The target is the N-terminal Rossmann domain of Rubrobacter xylanophilus ketol-acid reductoisomerase: MARVYREGDIGNEIAQKRIAVLGFGSQGHAHALNLRDSGCEVTVGLYRGSASWPKAEEAGLRVAEIPETVRWAEVVMMLLPDERQPPVFREQVAPNLAEGNLMLFAHGFNVHFNQVSVPPEVDLGLVAPKGPGHVLRSLYEEGKGMPALFAVGRDATGQARDLVLSYAKGIGCARAGVLET

The starting design is a 77-residue minibinder: GGDARYILRRILKEWGLTMEHFDAAFQQLDRENPEFAELLANADEEDEDEMILLTFLVMDYIEDLMAAAGIDLDDDQ

The two are predicted to dock like this:
Amino acid sequence: MARVYREGDIGNEIAQKRIAVLGFGSQGHAHALNLRDSGCEVTVGLYRGSASWPKAEEAGLRVAEIPETVRWAEVVMMLLPDERQPPVFREQVAPNLAEGNLMLFAHGFNVHFNQVSVPPEVDLGLVAPKGPGHVLRSLYEEGKGMPALFAVGRDATGQARDLVLSYAKGIGCARAGVLET
Amino acid sequence: GGDARYILRRILKEWGLTMEHFDAAFQQLDRENPEFAELLANADEEDEDEMILLTFLVMDYIEDLMAAAGIDLDDDQ
């Protein structure tokens, strides 16, 4: 049975968390800006030479290198290009995750999960908006949202489901509907 | 609602598609996938959740077709 979650079904737990958005491409800029505009504390994690670094700073966002950003964060969303995700996760993300953190992916959940090893004490989830990132951003600015899928891959804390849903709300997707996959 | 159709059209436009392409994919999925056809046959058109589910399934089908053709729908920079 499909159930669609909407804003009234979802809490604001994400607003109390330090959030790392890794990447500032199509999805990354939309997530970071929407979360910031929802009142969340956000740092964009990039490598120092990234062309995205000055773009994120010009947008008024805090930027740091990926290992530092992950150590700072309680919630980490992986939005780097797919080919870069496995080595960056292995070398820069996983060693810096702490017990009780939430690790999020936006697509390729089953494929990336099999290619990376999220520490067992870390919650694991998916939030997958059903469209391009610049539309996710522009709909948010219009007071609308892009519908999204979500999933809980691991709930080490007992609070993963609420927090995954709250993240989806923070990027505006609950305005249109969030569906469990 | 009108918001759901507006949002869908916005997403399709970025994929280089129109509502006509969506409708064709919908009809093709209905003809070729018994599970989808059964869901559609049993769906309550006034139940927004069921209509959103059906829309998601057609969008997933379109994404799969475009991926199989080598078209990248998410242009990460």

Binder helix 1 lies along target residues P132 to M146. Helix 4 crosses the target's P147, L149 and L179, flanked by the positive charges of K130 and R6. All structures and outcomes here are computed, with no affinity measured. Each round makes one or two swaps in the parent, the best binder so far.

## Round 1: D49→N

D49, in helix 4, rests against target V4 and forms a salt bridge with R6. D49→N is predicted to improve binding, and is carried forward. Asparagine keeps the V4 contact and hydrogen-bonds to R6, suggesting that this arginine does not need a charged partner here.

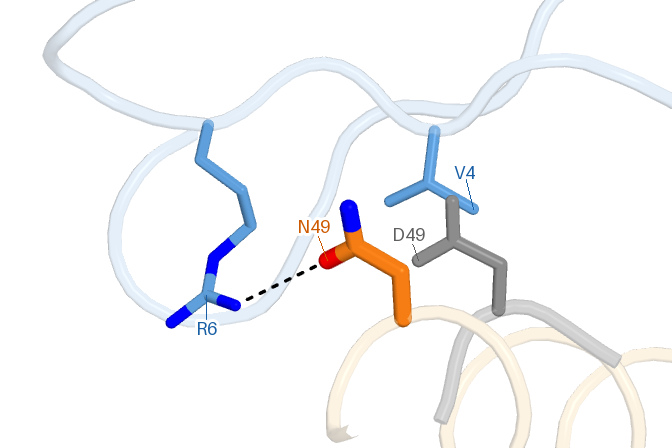
D49→N beside target V4 and R6, with the old side chain gray, the new one orange and the target's residues blue. Throughout, dashed lines are the polar contacts of just the one model drawn; the description keeps to bonds found in a majority of the models.

## Round 2: D60→W

D60, further along helix 4, pairs with target K130. The thing to know about D60→W is that it weakens the predicted interaction, so the parent stays. Tryptophan hydrogen-bonds to the K130 backbone and spreads over target P147, A148, L149 and L179, but the binder sits differently. The lost salt bridge and added bulk may together outweigh these contacts.

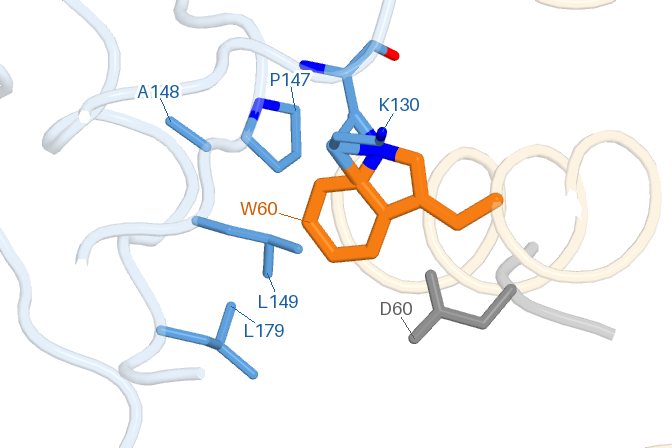
D60→W with target K130, P147, A148, L149 and L179.

## Round 3: D76→L

D76, in the binder's tail, hydrogen-bonds to the target backbone at S26 and Q27. With D76→L, modelled binding weakens, and the swap is dropped. Leucine finds no lasting partner, and its inability to make those hydrogen bonds is the likely cost.

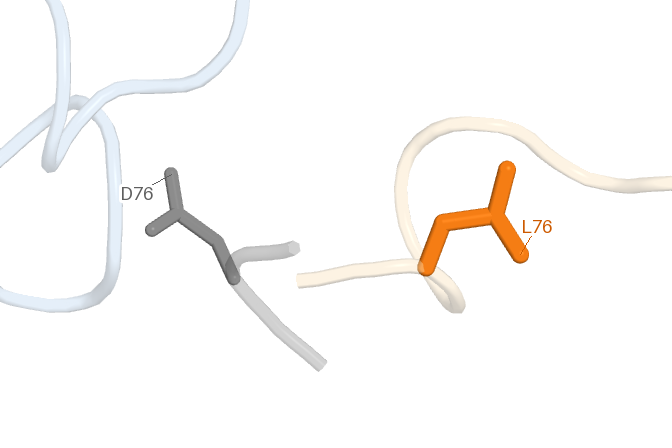
D76→L, with the old binder laid onto the new pose.

## Round 4: I52→R and L53→V

In helix 4, I52 touches target V4 and R6, while L53 touches L179. Under these swaps, the interface is expected to become weaker, so neither is kept. R52 hydrogen-bonds to the target's A176 backbone but lies near R6, and V53 shifts to target M1. Repulsion between the arginines is a plausible cause, though neither swap is tested alone.

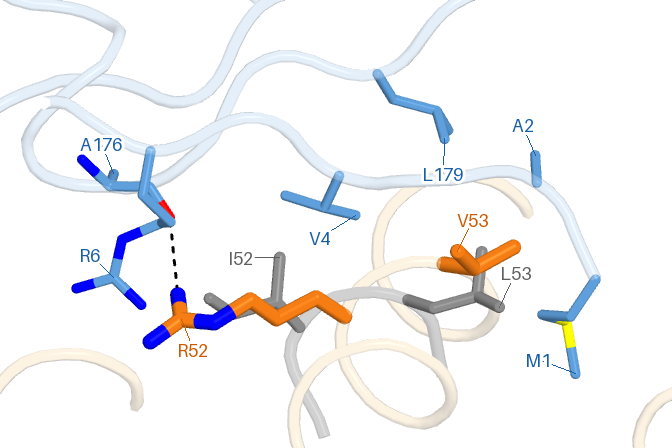
I52→R and L53→V with target M1, V4, R6, A176 and L179.

## Round 5: I11→V

I11, in helix 1, sits against target M146 and P147. If I11→V goes ahead, the parent is predicted to be by far the better binder, so isoleucine stays. The variant cannot be placed reliably on the target. This particular parent may depend on the extra methyl group for packing, but there are no dependable new contacts to confirm that.

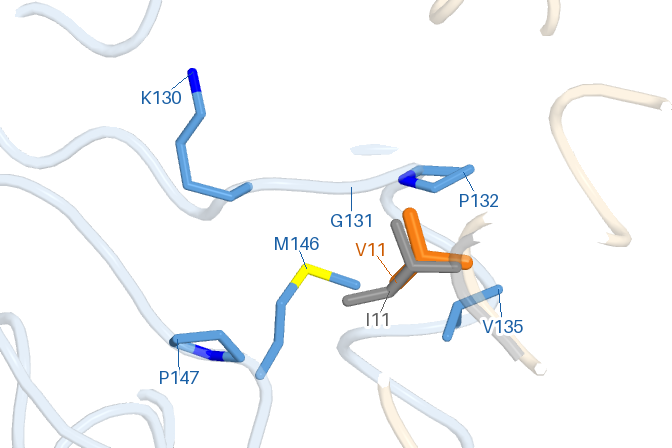
I11→V with target residues including V135, M146 and P147.

## Round 6: D3→E and F56→I

D3, in helix 1, only grazes target K144. F56, in helix 4, covers target K130, P147, A148, L149 and L179. The pair is predicted to improve binding greatly, and gives the new parent.

The longer E3 lies against K144, while I56 keeps P147, L149 and L179. Binder W15 now meets target K130, G131 and P132, although binder E48 loses its salt bridge to R6. A smaller residue at 56 may let the helices settle better, but either swap could be responsible.

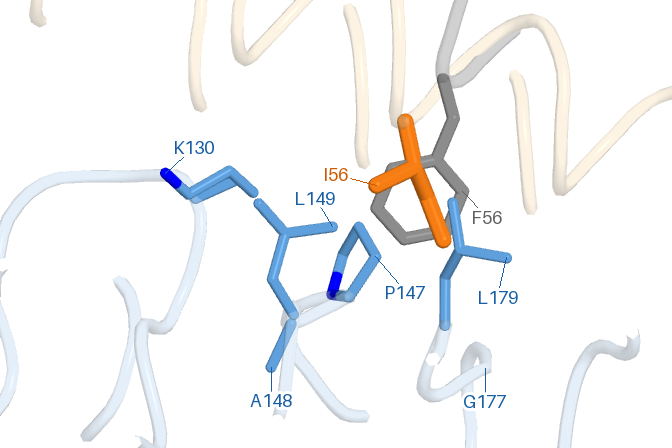
F56→I with target K130, P147, A148, L149 and L179.

## Round 7: I52→D

I52 contacts target V4. The point about I52→D is that it leaves the predicted interaction about the same, and the parent stays. Aspartate gives up V4 for a salt bridge with target R6, apparently an even trade.

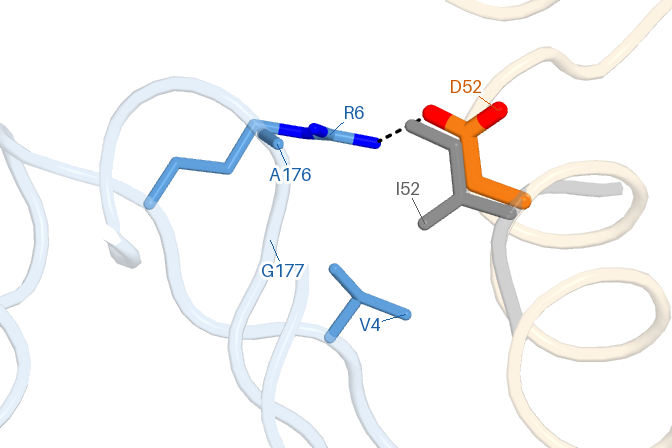
I52→D with target V4, R6, A176 and G177.

## Round 8: E14→G and W15→Y

In helix 1, E14 touches target P132, H134 and V135, with a hydrogen bond to H134. W15 lies on target K130, G131 and P132. With both swaps, predicted binding improves, and both are carried forward.

G14 hardly reaches the target, and Y15 keeps G131 and P132. Binder E63 gains a hydrogen bond to the G131 backbone, and I11 gains contact with target P147. Less bulk may ease the fit around this target loop, though the two effects cannot be separated.

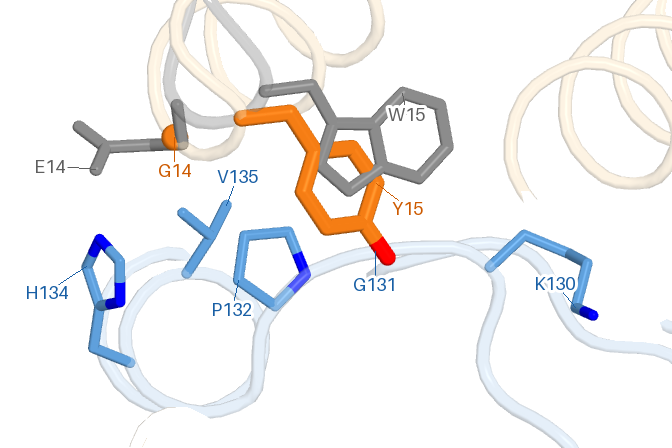
E14→G and W15→Y with target K130, G131, P132, H134 and V135.

## Round 9: Y15→N and N49→Y

Y15 covers target G131 and P132, while N49 touches V4 and hydrogen-bonds to R6. Under these swaps, the modelled interface becomes neither stronger nor weaker, so the parent stays. N15 keeps only P132, and Y49 hydrogen-bonds to the target backbone at A2 and V4. Gains and losses may cancel.

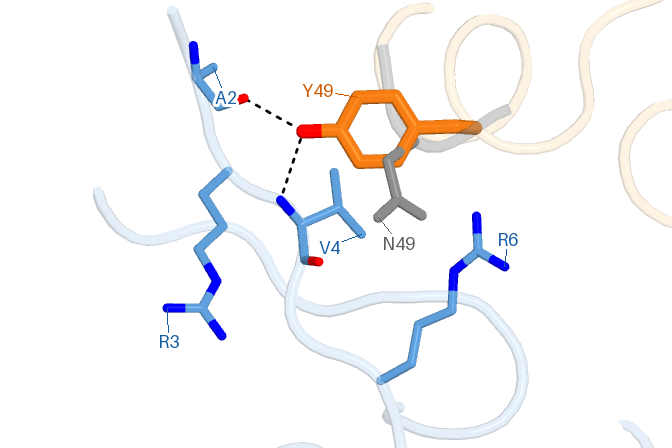
N49→Y with target A2, R3, V4 and R6.

## Round 10: I11→V and I52→L

I11 meets target M146 and P147, while I52 only skims V4, R6, A176 and G177. If both swaps go ahead, the parent is expected to be matched, and neither is adopted. V11 keeps only M146, but L52 reaches target V4, P147 and L179.

Valine at 11 was very costly in round 5. Leucine may compensate at P147, or the swaps adopted since may make the binder more tolerant.

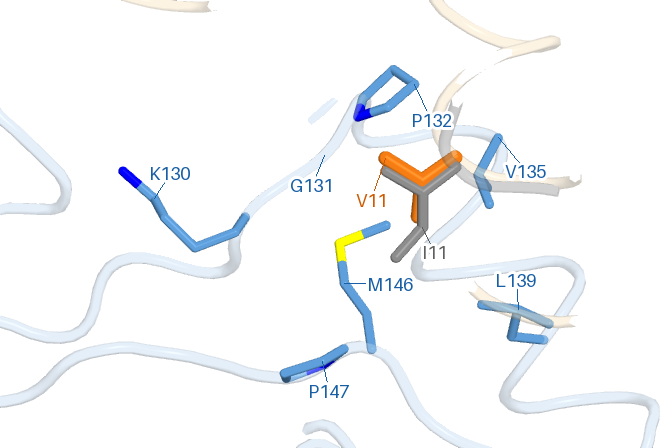
I11→V with target residues including L139, M146 and P147.

## Round 11: D60→Q

D60 forms a salt bridge with target K130 and touches L149. D60→Q is expected to make little difference to binding, so aspartate stays. Glutamine hydrogen-bonds to K130 and retains L149. Set beside round 2, this suggests that a modestly sized polar residue suffices, charged or not.

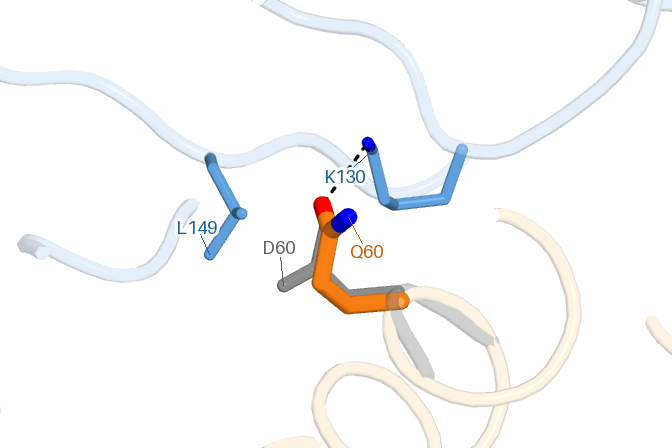
D60→Q with target K130 and L149.

## Round 12: L53→V and L57→E

L53 touches target A2, V4 and L179, and its helix 4 neighbor L57 also meets L179. With these swaps, computed binding holds steady, and the parent stays. V53 contacts target M1 and L179, while E57 has no stable partner. Binder L39 and E50 also reach M1, perhaps offsetting the lost leucine packing.

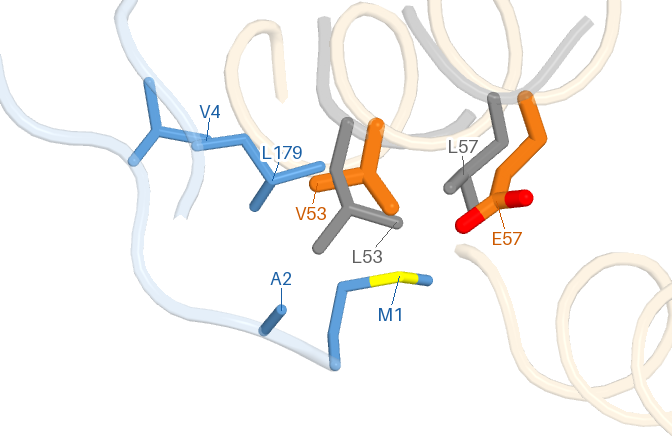
L53→V and L57→E with target M1, A2, V4 and L179.

## Round 13: R10→Q and I52→D

R10, in helix 1, hydrogen-bonds to target S138, touches L139 and pairs with E142. I52 makes only glancing contacts. Under these swaps, predicted interface strength changes little, and neither is kept. Q10 largely disengages, while D52 forms a salt bridge with target R6 that may make up the loss.

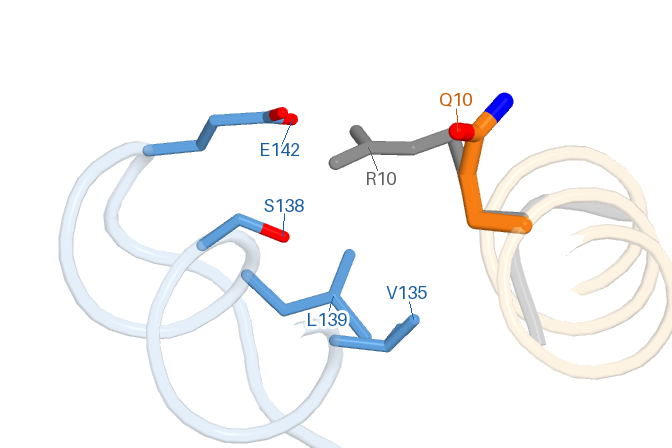
R10→Q with target V135, S138, L139 and E142.

## Round 14: E3→D and Y15→M

E3 pairs with target K144, and Y15 rests on G131 and P132. If the swaps go ahead, the variant is predicted to equal the parent, which stays. D3 preserves the salt bridge and M15 keeps P132, so the main interactions seem to survive.

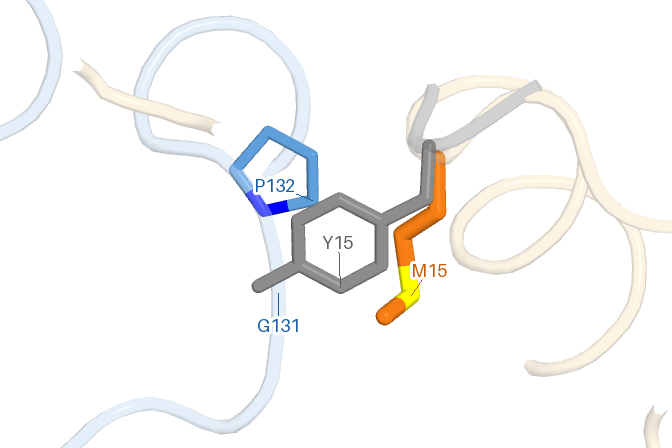
Y15→M with target G131 and P132.

## Round 15: E3→Y and I56→V

E3 has its salt bridge to target K144, and I56 covers P147, L149 and L179. The pair makes little difference to predicted binding, and is set aside. V56 loses L179, which binder I52 picks up, while Y3 moves to target P147 and A176. The new packing may replace what is lost.

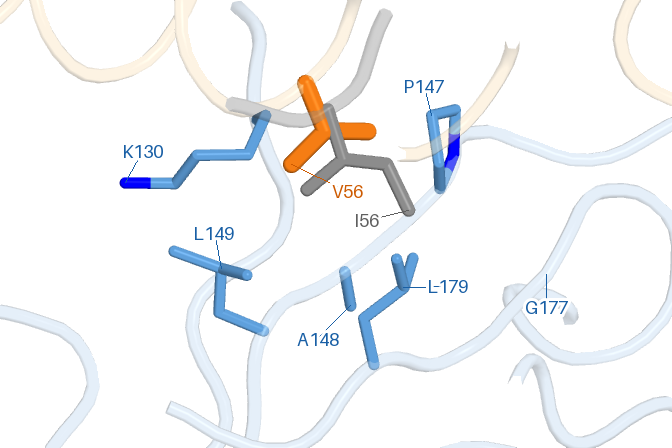
I56→V with target residues including P147, L149 and L179.

## Round 16: E50→D and L53→V

E50, in helix 4, has no persistent contact, while L53 touches target A2, V4 and L179. With these swaps, predicted binding improves slightly, and both are carried forward. D50 and V53 each meet target M1, and V53 keeps L179. Engaging M1 may help, but valine cannot take the credit alone, having made that contact without an overall gain in rounds 4 and 12.

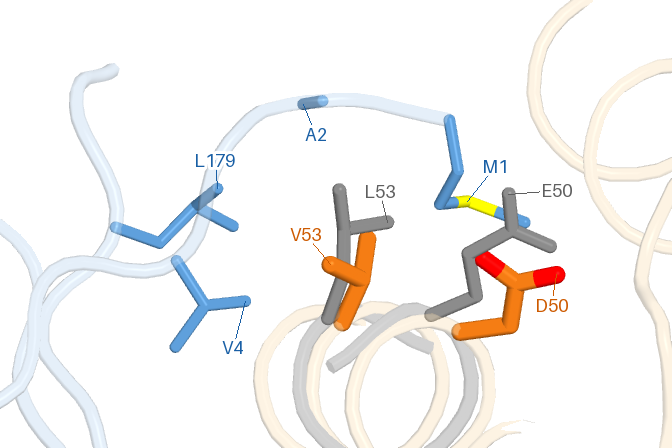
E50→D and L53→V with target M1, A2, V4 and L179.

## Round 17: R10→V and D76→Q

R10 bonds to target S138 and E142, while D76 by now has no regular partner. The thing to know about this pair is that it leaves the predicted interaction about where it was, so the parent stays. V10 rests on target V135, Q76 brushes P132 and H134, and binder Y6 gains packing against E142. That packing may balance the lost polar bonds.

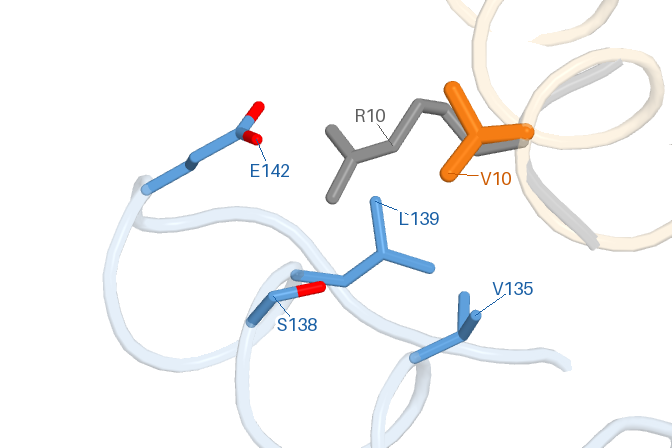
R10→V with target V135, S138, L139 and E142.

## What the predictions favor

The best design comes from round 16 and is predicted to bind far better than the start, with a confidently modelled interface. It carries D3→E, E14→G, W15→Y, D49→N, E50→D, L53→V and F56→I.

Its sequence is: GGEARYILRRILKGYGLTMEHFDAAFQQLDRENPEFAELLANADEEDENDMIVLTILVMDYIEDLMAAAGIDLDDDQ

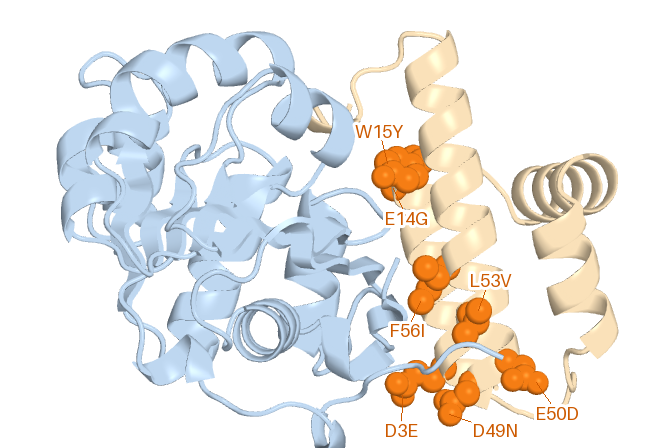
The final complex, with the target pale blue, the binder pale orange and side chains that differ from the start as orange spheres.

The predictions favor a hydrophobic center, with binder I7 and I11 on target L139, M146 and P147, and a compact aliphatic residue at 56 on P147, L149 and L179. Reduced bulk at binder positions 14 and 15, tested together, suits the target loop around P132. Binder D50 and V53 jointly add a small predicted gain near target M1.

Around this center, the predictions favor acidic or neutral polar partners for the target's positive charges: E3 for K144, N49 for R6, and E63 with aspartate or glutamine at 60 for K130. Binder positions 3, 10 and 15 accept quite different residues in paired swaps.

The predictions argue against tryptophan at 60, leucine at 76 where the tail bonds to the target backbone, and probably a positive charge at 52 beside target R6. Shortening binder I11 is also risky, being tolerated only in a later parent alongside leucine at 52.